Student: The target is an acyl carrier protein from Acidimicrobiia, with this sequence: MKTLTNEAANAIVVEAICAVAPDTANELAGIGLDQDVFQALELDSMDHVNVITRIWEETGIEIAERDYGRLRTLDSLTTFLISAMGSGSERPKSV

The starting design is an 80-residue minibinder: RLRERIERKRAMLERKKDADIEAYADLMEAFEEIAELKLEGERKGELTEEEERRLEDAYARYYRAVIRVHRAYKEQRAAQ

This is the structural model for those sequences.
């Protein structure tokens, strides 16, 4: 899949969080998309990096370490994945 | 619940131990200090000011080390 829908990218993020912290699965649905999901689930910086690593393992999409701090919400992670897959095409689009 | 989360994190980190042995040692030193301080805070309800500074310092060391381990792990996977 060369481009990601918002729904597909969100699913990848949710699955990565559930893989790192399975005990949070029931709580995820109640967390706002613009809310700090790691803070809300009581996940620390170690869990944050593990989620990022899991996303790379599942998708091949690399997240640069300078971006780790700003990727703390479901929205930001989803948007990043969509942008990263778009950047992987030879014809980037802005919208 | 805290102990279970700590043990799960330890297990996940261990699969990356061969990627960069020196970085992994730094990572685990910071990890274990964080775990110790978190369990102490759970036991007594709060940390002292000194313990809070130690925790913040340990998180900083963890962050620097985990980036090194993460990078080495990605390079190892890419070489396969």
């Amino acid at each position: 899949m060369k481009t990601l829908t918002n729904e597909a990218a969100n699913a990848i993020v949710v699955e990565a969080i559930c893989a790192v912290a399975p005990d949070t699965a029931n709580e995820l649905a109640g967390i706002g998309l613009d809310q700090d999901v790691f803070q809300a689930l009581e996940l620390d910086s170690m869990d944050h990096v593990n989620v990022i690593t899991r996303i790379w393992e599942e998708t091949g999409i690399e997240i640069a370490e300078r971006d780790y701090g700003r990727l703390r919400t479901l929205d930001s992670l989803t948007t990043f994945l969509i942008s990263a897959m778009g950047s992987g095409s030879e014809r980037p689009k802005s919208v | 619940r805290l102990r279970e989360r700590i043990e799960r994190k330890r297990a996940m980190l261990e699969r990356k131990k061969d990627a960069d042995i020196e970085a992994y040692a730094d990572l685990m030193e910071a990890f274990e200090e964080i775990a110790e301080l978190k369990l102490e805070g759970e036991r007594k309800g709060e940390l002292t000011e000194e313990e809070e500074r130690r925790l913040e310092d340990a998180y900083a060391r963890y962050y620097r080390a985990v980036i090194r381990v993460h990078r080495a792990y990605k390079e190892q996977r890419a070489a396969q």

How does it sit on the target?

Tutor: All the structures and binding effects here are computed, not measured. On the binder's first helix, R5 and R8 form salt bridges with target D23, and K9 with target D44 and D47. On the second, F31 and I34 rest against target M46, while K38 pairs with target D44. Along the third, Y59 meets target D44 and S45, and binder Y62, V66, I67, H70 and K74 lie against target M46, V49, E65, T53 and W56, respectively.

Student: Call the best design so far the parent sequence. Is the L13K/H70W mutant predicted to bind better than it?

Tutor: No, it is a poorer binder in the prediction. Binder L13, on the first helix, only grazes target N50, while H70 sits against target T53. The mutant cannot be placed reliably, so the cost could come from the added charge, the larger ring or both.

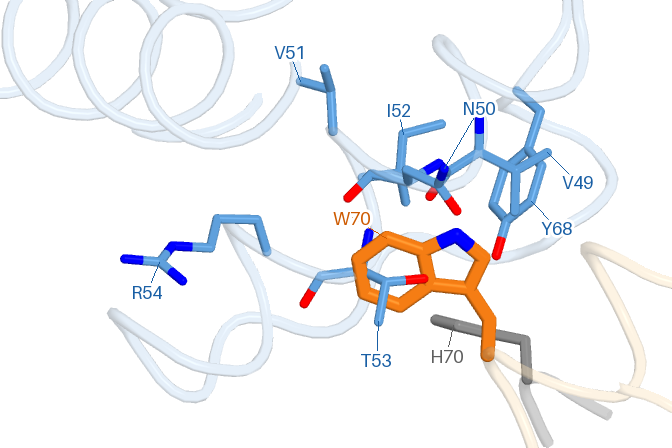
H70W is overlaid on the earlier pose near target N50, T53 and R54, with the old side chain gray, the new one orange and target residues blue. These views use one predicted model apiece and draw its polar contacts as dashes; the text follows the consensus of the predictions, so the two can differ.

Student: Is predicted binding enhanced by R77W?

Tutor: No, it is essentially unaltered. Binder R77, late in the third helix, just brushes target W56 and E57. The tryptophan's placement is uncertain, but a peripheral position may explain the tolerance. The parent sequence stays.

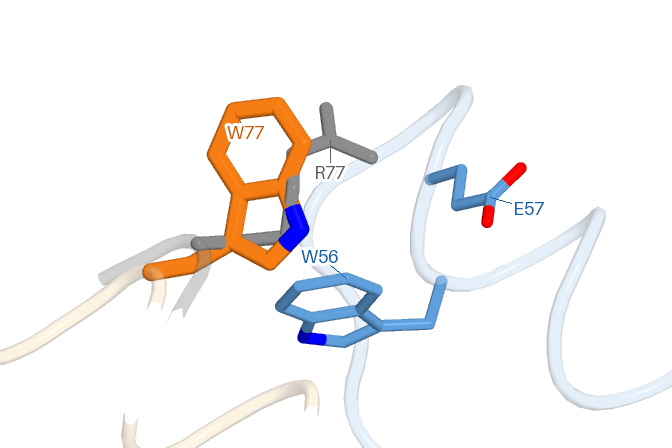
R77W is overlaid on the earlier pose beside target W56 and E57.

Student: True or false: with I67L/R77K, modelled binding falls below that of the parent sequence.

Tutor: False; it is expected to bind just as well. Binder I67 rests on target E65, and R77 hardly reaches the target. No dependable pose emerges, though both changes conserve side-chain character, one hydrophobic and one positive. Neither is kept.

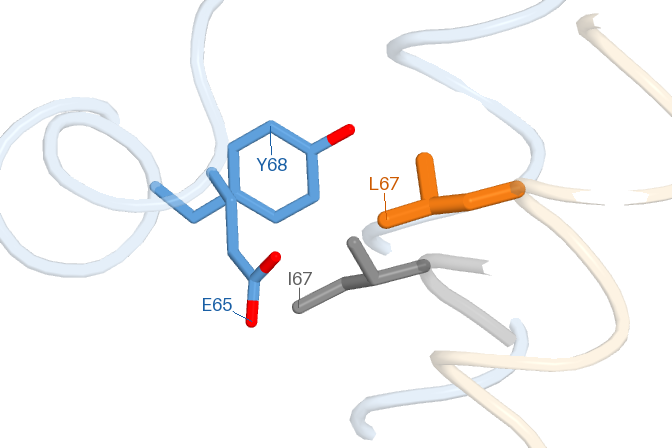
I67L is shown with target E65 and Y68.

Student: Is Y59M bad news for binding?

Tutor: No, the prediction is neutral. The binder's tyrosine lies against target D44 and S45, whereas methionine meets S45 and M46, and binder K38 gains packing against D44. The new contacts may offset the lost one. Y59 stays.

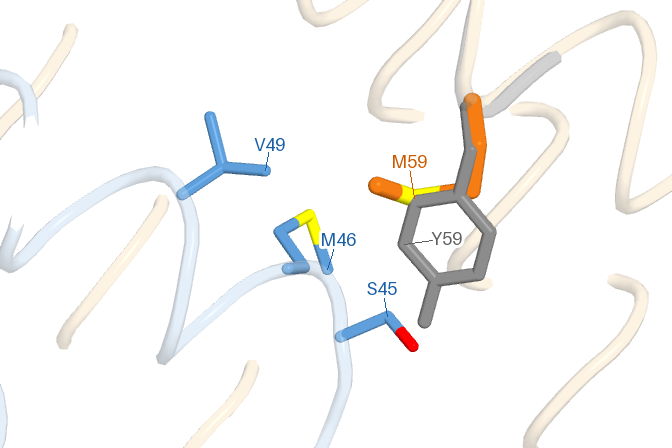
Y59M is shown with target S45, M46 and V49, the old binder overlaid on the new pose.

Student: Does I34M/K38Y make a better binder than the parent sequence?

Tutor: No, a poorer one is predicted. On the binder's second helix, I34 touches target M46 and K38 pairs with target D44. Tyrosine cannot supply that positive charge, but with two changes and no trustworthy pose, the cause remains open.

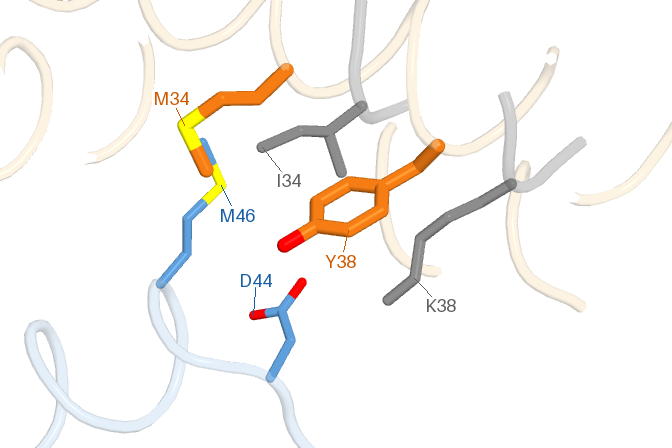
I34M/K38Y is shown with target D44 and M46.

Student: Does Y62F/I67L enhance binding?

Tutor: No, computed binding is diminished. Binder Y62 lies against target M46 and I67 against target E65; their replacements cannot be placed with confidence. Since I67L is tolerated alongside R77K, suspicion falls on the lost tyrosine hydroxyl, although no mutant isolates it.

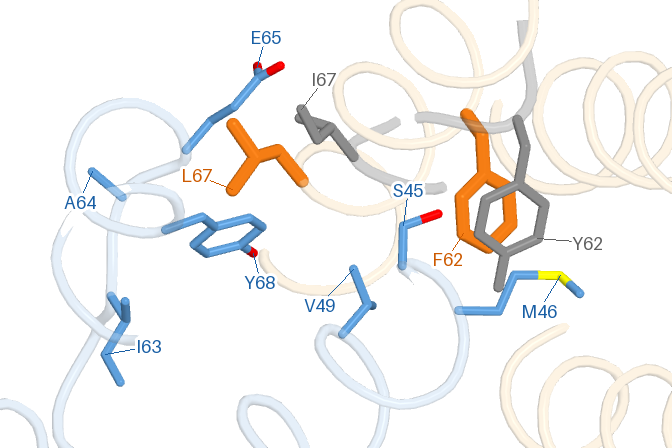
Y62F/I67L is shown with target residues including M46, V49, E65 and Y68.

Student: True or false: Y63R/H70M no longer binds as well as the parent sequence.

Tutor: False; it is predicted to bind far better, and becomes the parent sequence. On the binder's third helix, Y63 only skims target E65 and Y68. Arginine lies along target V49, E65 and Y68 and forms a salt bridge with E65. Binder M70 keeps histidine's contact with target T53 and extends to W56 and E57. A long cation seems to suit the acidic site, and a flexible hydrophobic chain the surface beside W56, but the credit cannot be divided.

Elsewhere, binder Y62, V66 and R71 gain contacts with target N50, T53 and E62, respectively. Binder R5 loses its hydrogen bond to the backbone of target E42, and K9 lets go of target D44 and M46.

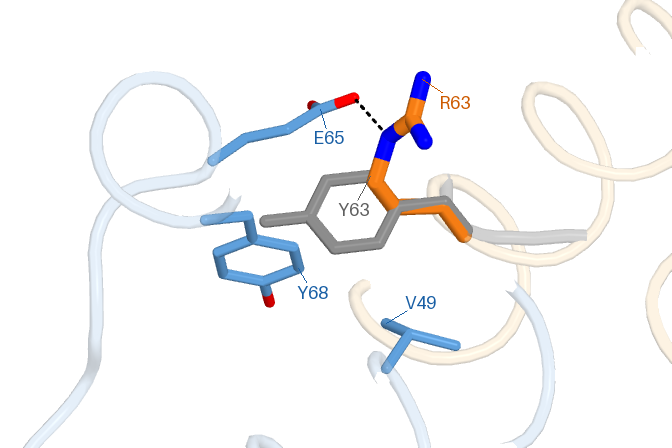
Y63R is shown with target V49, E65 and Y68, the old binder overlaid on the new pose.

Student: Is I34F/R71Y bad news for this parent sequence?

Tutor: Yes, predicted binding suffers badly. Binder F34 keeps the contact with target M46 and also reaches D44. Binder Y71 still lies on target W56, but offers E62 packing and a hydrogen bond where arginine makes a salt bridge. Target D44 also loses its bonds to binder K38 and Y59, while regaining K9. Poorer pairing at either acidic site could be responsible.

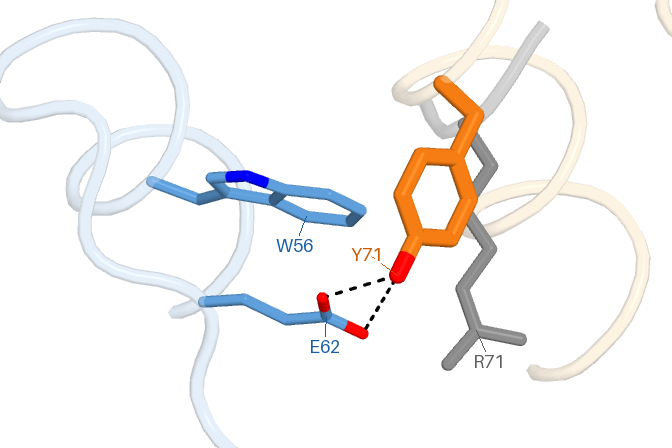
R71Y is shown with target W56 and E62.

Student: Is the Y59H version a better binder?

Tutor: No, it is modelled as a far poorer one. In the current parent sequence, binder Y59 hydrogen-bonds to target D44 and nestles against D44, S45 and M46. Histidine scarcely reaches them, probably because it is too short to provide the same packing and bond.

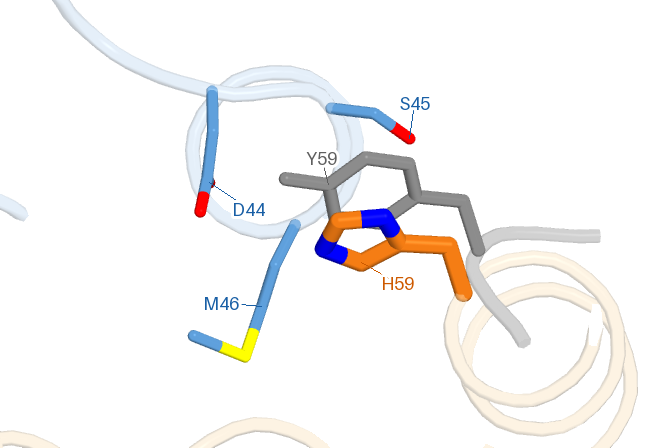
Y59H is shown with target D44, S45 and M46.

Student: Is binding enhanced by K16W/M70L?

Tutor: No, it is essentially unaltered in the prediction. On the binder's first helix, K16 has a salt bridge with target E57. Tryptophan makes a hydrogen bond instead, and neighbouring R15 picks up the salt bridge, perhaps compensating. Binder L70 covers target T53, W56 and E57, as methionine does. Neither change is carried forward.

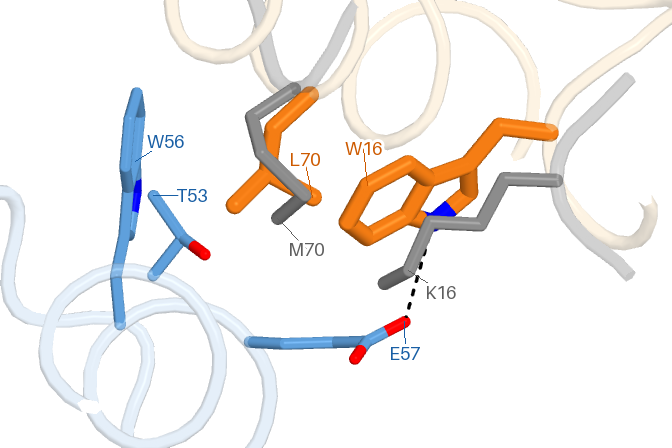
K16W/M70L is shown with target T53, W56 and E57.

Student: True or false: K16E/R71G binds less well than the parent sequence.

Tutor: True, and the predicted drop is large. Binder E16 has no steady contact, plausibly because target E57 now meets a like charge. Binder G71, lacking a side chain, loses the salt bridge with target E62 and most of the contact with W56. Either loss could matter.

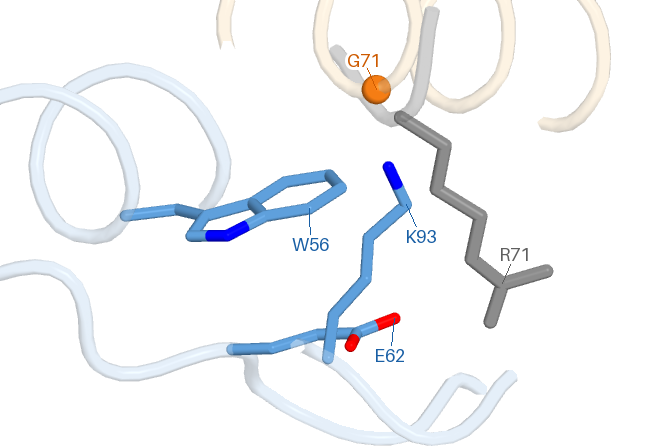
R71G is shown with target W56, E62 and K93.

Student: Does I67V spell trouble for binding?

Tutor: Yes, computed binding suffers. Binder I67 now spans target W56, E65 and Y68, whereas valine, one carbon smaller, reaches only W56. The position appears to need the extra bulk, consistent with leucine being tolerated in I67L/R77K.

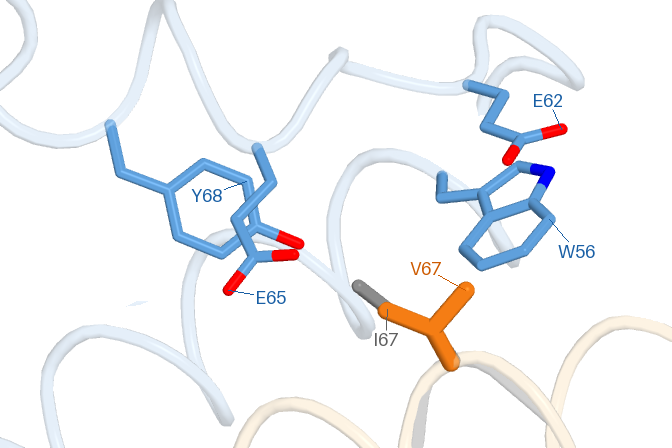
I67V is shown with target W56, E62, E65 and Y68.

Student: Would Y62L/V66N bind better than the parent sequence?

Tutor: No, it is expected to bind far worse. Binder L62 touches target M46 and V49 but loses tyrosine's packing and hydrogen bond with N50. Binder N66 trades valine's packing on target T53 for a hydrogen bond and brings a polar amide against hydrophobic V49. Binder R5 also releases target D23, and Y59 releases D44, although binder K9 and K38 gain contacts. Both changes plausibly contribute, but their effects cannot be separated.

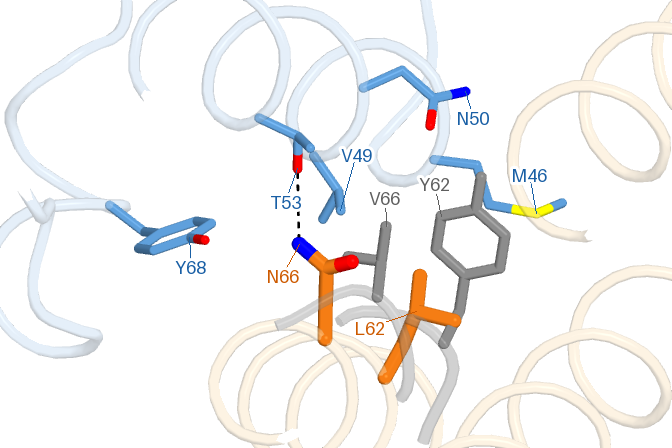
Y62L/V66N is shown with target M46, V49, N50, T53 and Y68.

Student: Does F31K enhance binding to the target?

Tutor: No, predicted binding is greatly diminished. Binder F31 gives target M46 a hydrophobic ring to rest against. The mutant has no reliable pose, but a charged lysine is presumably a poor partner for methionine.

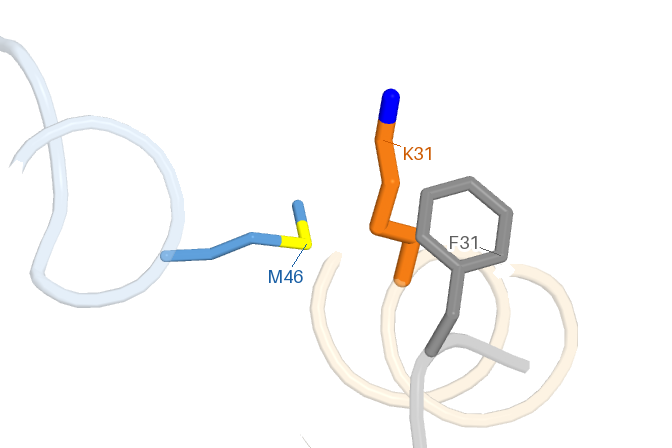
F31K is overlaid on the earlier pose beside target M46.

Student: True or false: F31A/K74R falls short of the parent sequence.

Tutor: True, it is modelled to bind less well. Binder A31 all but loses target M46, while R74 settles against target W56 and G60, which lysine only grazes in this parent sequence. Lost hydrophobic cover may outweigh that gain, which would fit F31K, though neither change appears alone.

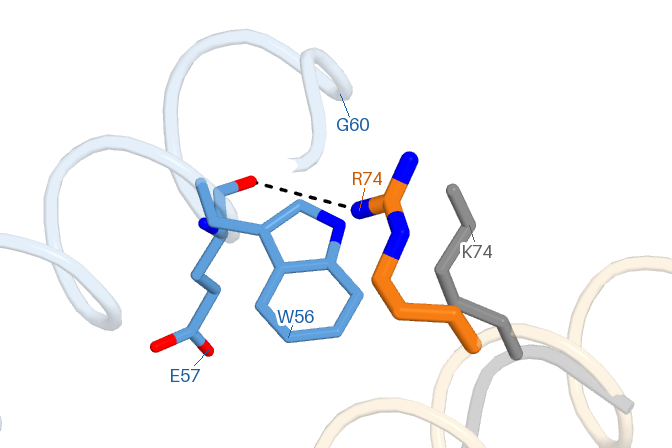
K74R is shown with target W56, E57 and G60.

Student: Is Y59L bad news?

Tutor: Yes, expected binding suffers greatly. Binder L59 keeps only target S45, losing M46 and both the packing and the hydrogen bond with D44, though binder K38 gains packing there. As with histidine, short reach is a likely cause. The longer methionine is tolerated, but in the starting design, where Y59 has no such hydrogen bond to lose.

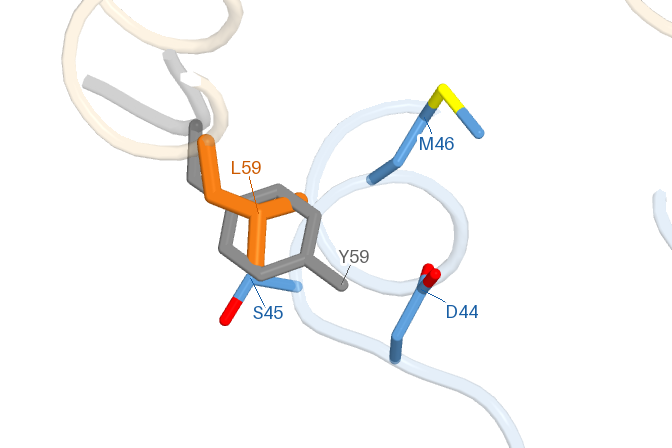
Y59L is shown with target D44, S45 and M46.

Student: Is the V66M mutant a better binder than the parent sequence?

Tutor: Yes, it is predicted to be better, and the change is kept. Binder V66, on the third helix, touches target T53; methionine holds that contact and adds V49. A longer nonpolar chain probably fills the space along this target helix more completely.

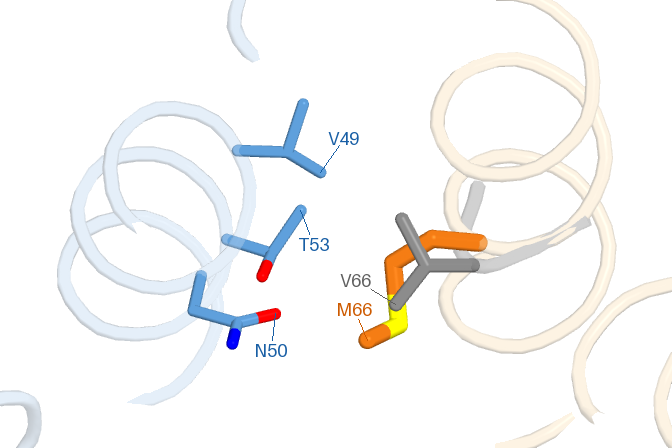
V66M is shown with target V49, N50 and T53.

Student: Which design ranks highest overall?

Tutor: The one carrying Y63R/V66M/H70M. Its interface is modelled with confidence, and it is predicted to bind far better than the start: RLRERIERKRAMLERKKDADIEAYADLMEAFEEIAELKLEGERKGELTEEEERRLEDAYARYRRAMIRVMRAYKEQRAAQ

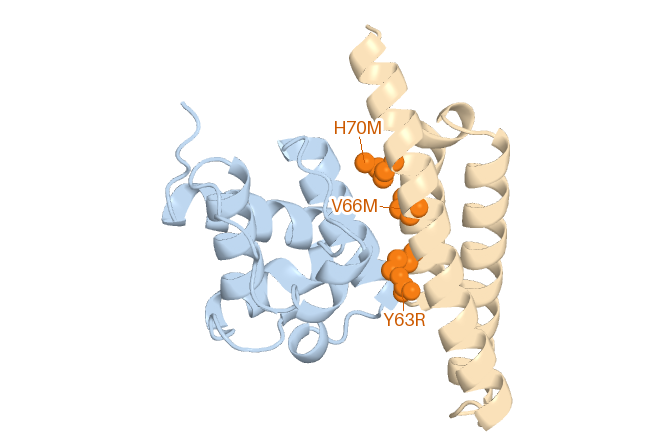
The final complex is shown with the target pale blue, the binder pale orange and the Y63R/V66M/H70M side chains as orange spheres.

Student: What does this target want from a binder?

Tutor: The predictions favor a well-filled hydrophobic centre bordered by positive charges. Around target M46, they favor binder F31 and I34, with tyrosines at 59 and 62 that both pack and hydrogen-bond, to target D44 and N50 respectively. Across target V49, T53 and W56, they favor nonpolar chains with enough reach: methionine at binder 66, isoleucine at 67, and methionine or perhaps leucine at 70. At the acidic border, the best design pairs binder R63 and R64 with target E65, R71 with target E62, K38 with target D44, and R15 and K16 with target E57.

They argue against lysine at binder 31, histidine or leucine at 59, and valine at 67. Less certainly, since the evidence comes from paired changes, they also disfavor shrinking 31, replacing the tyrosine at 62, making 66 polar, or removing the positive charges that face the target's acids.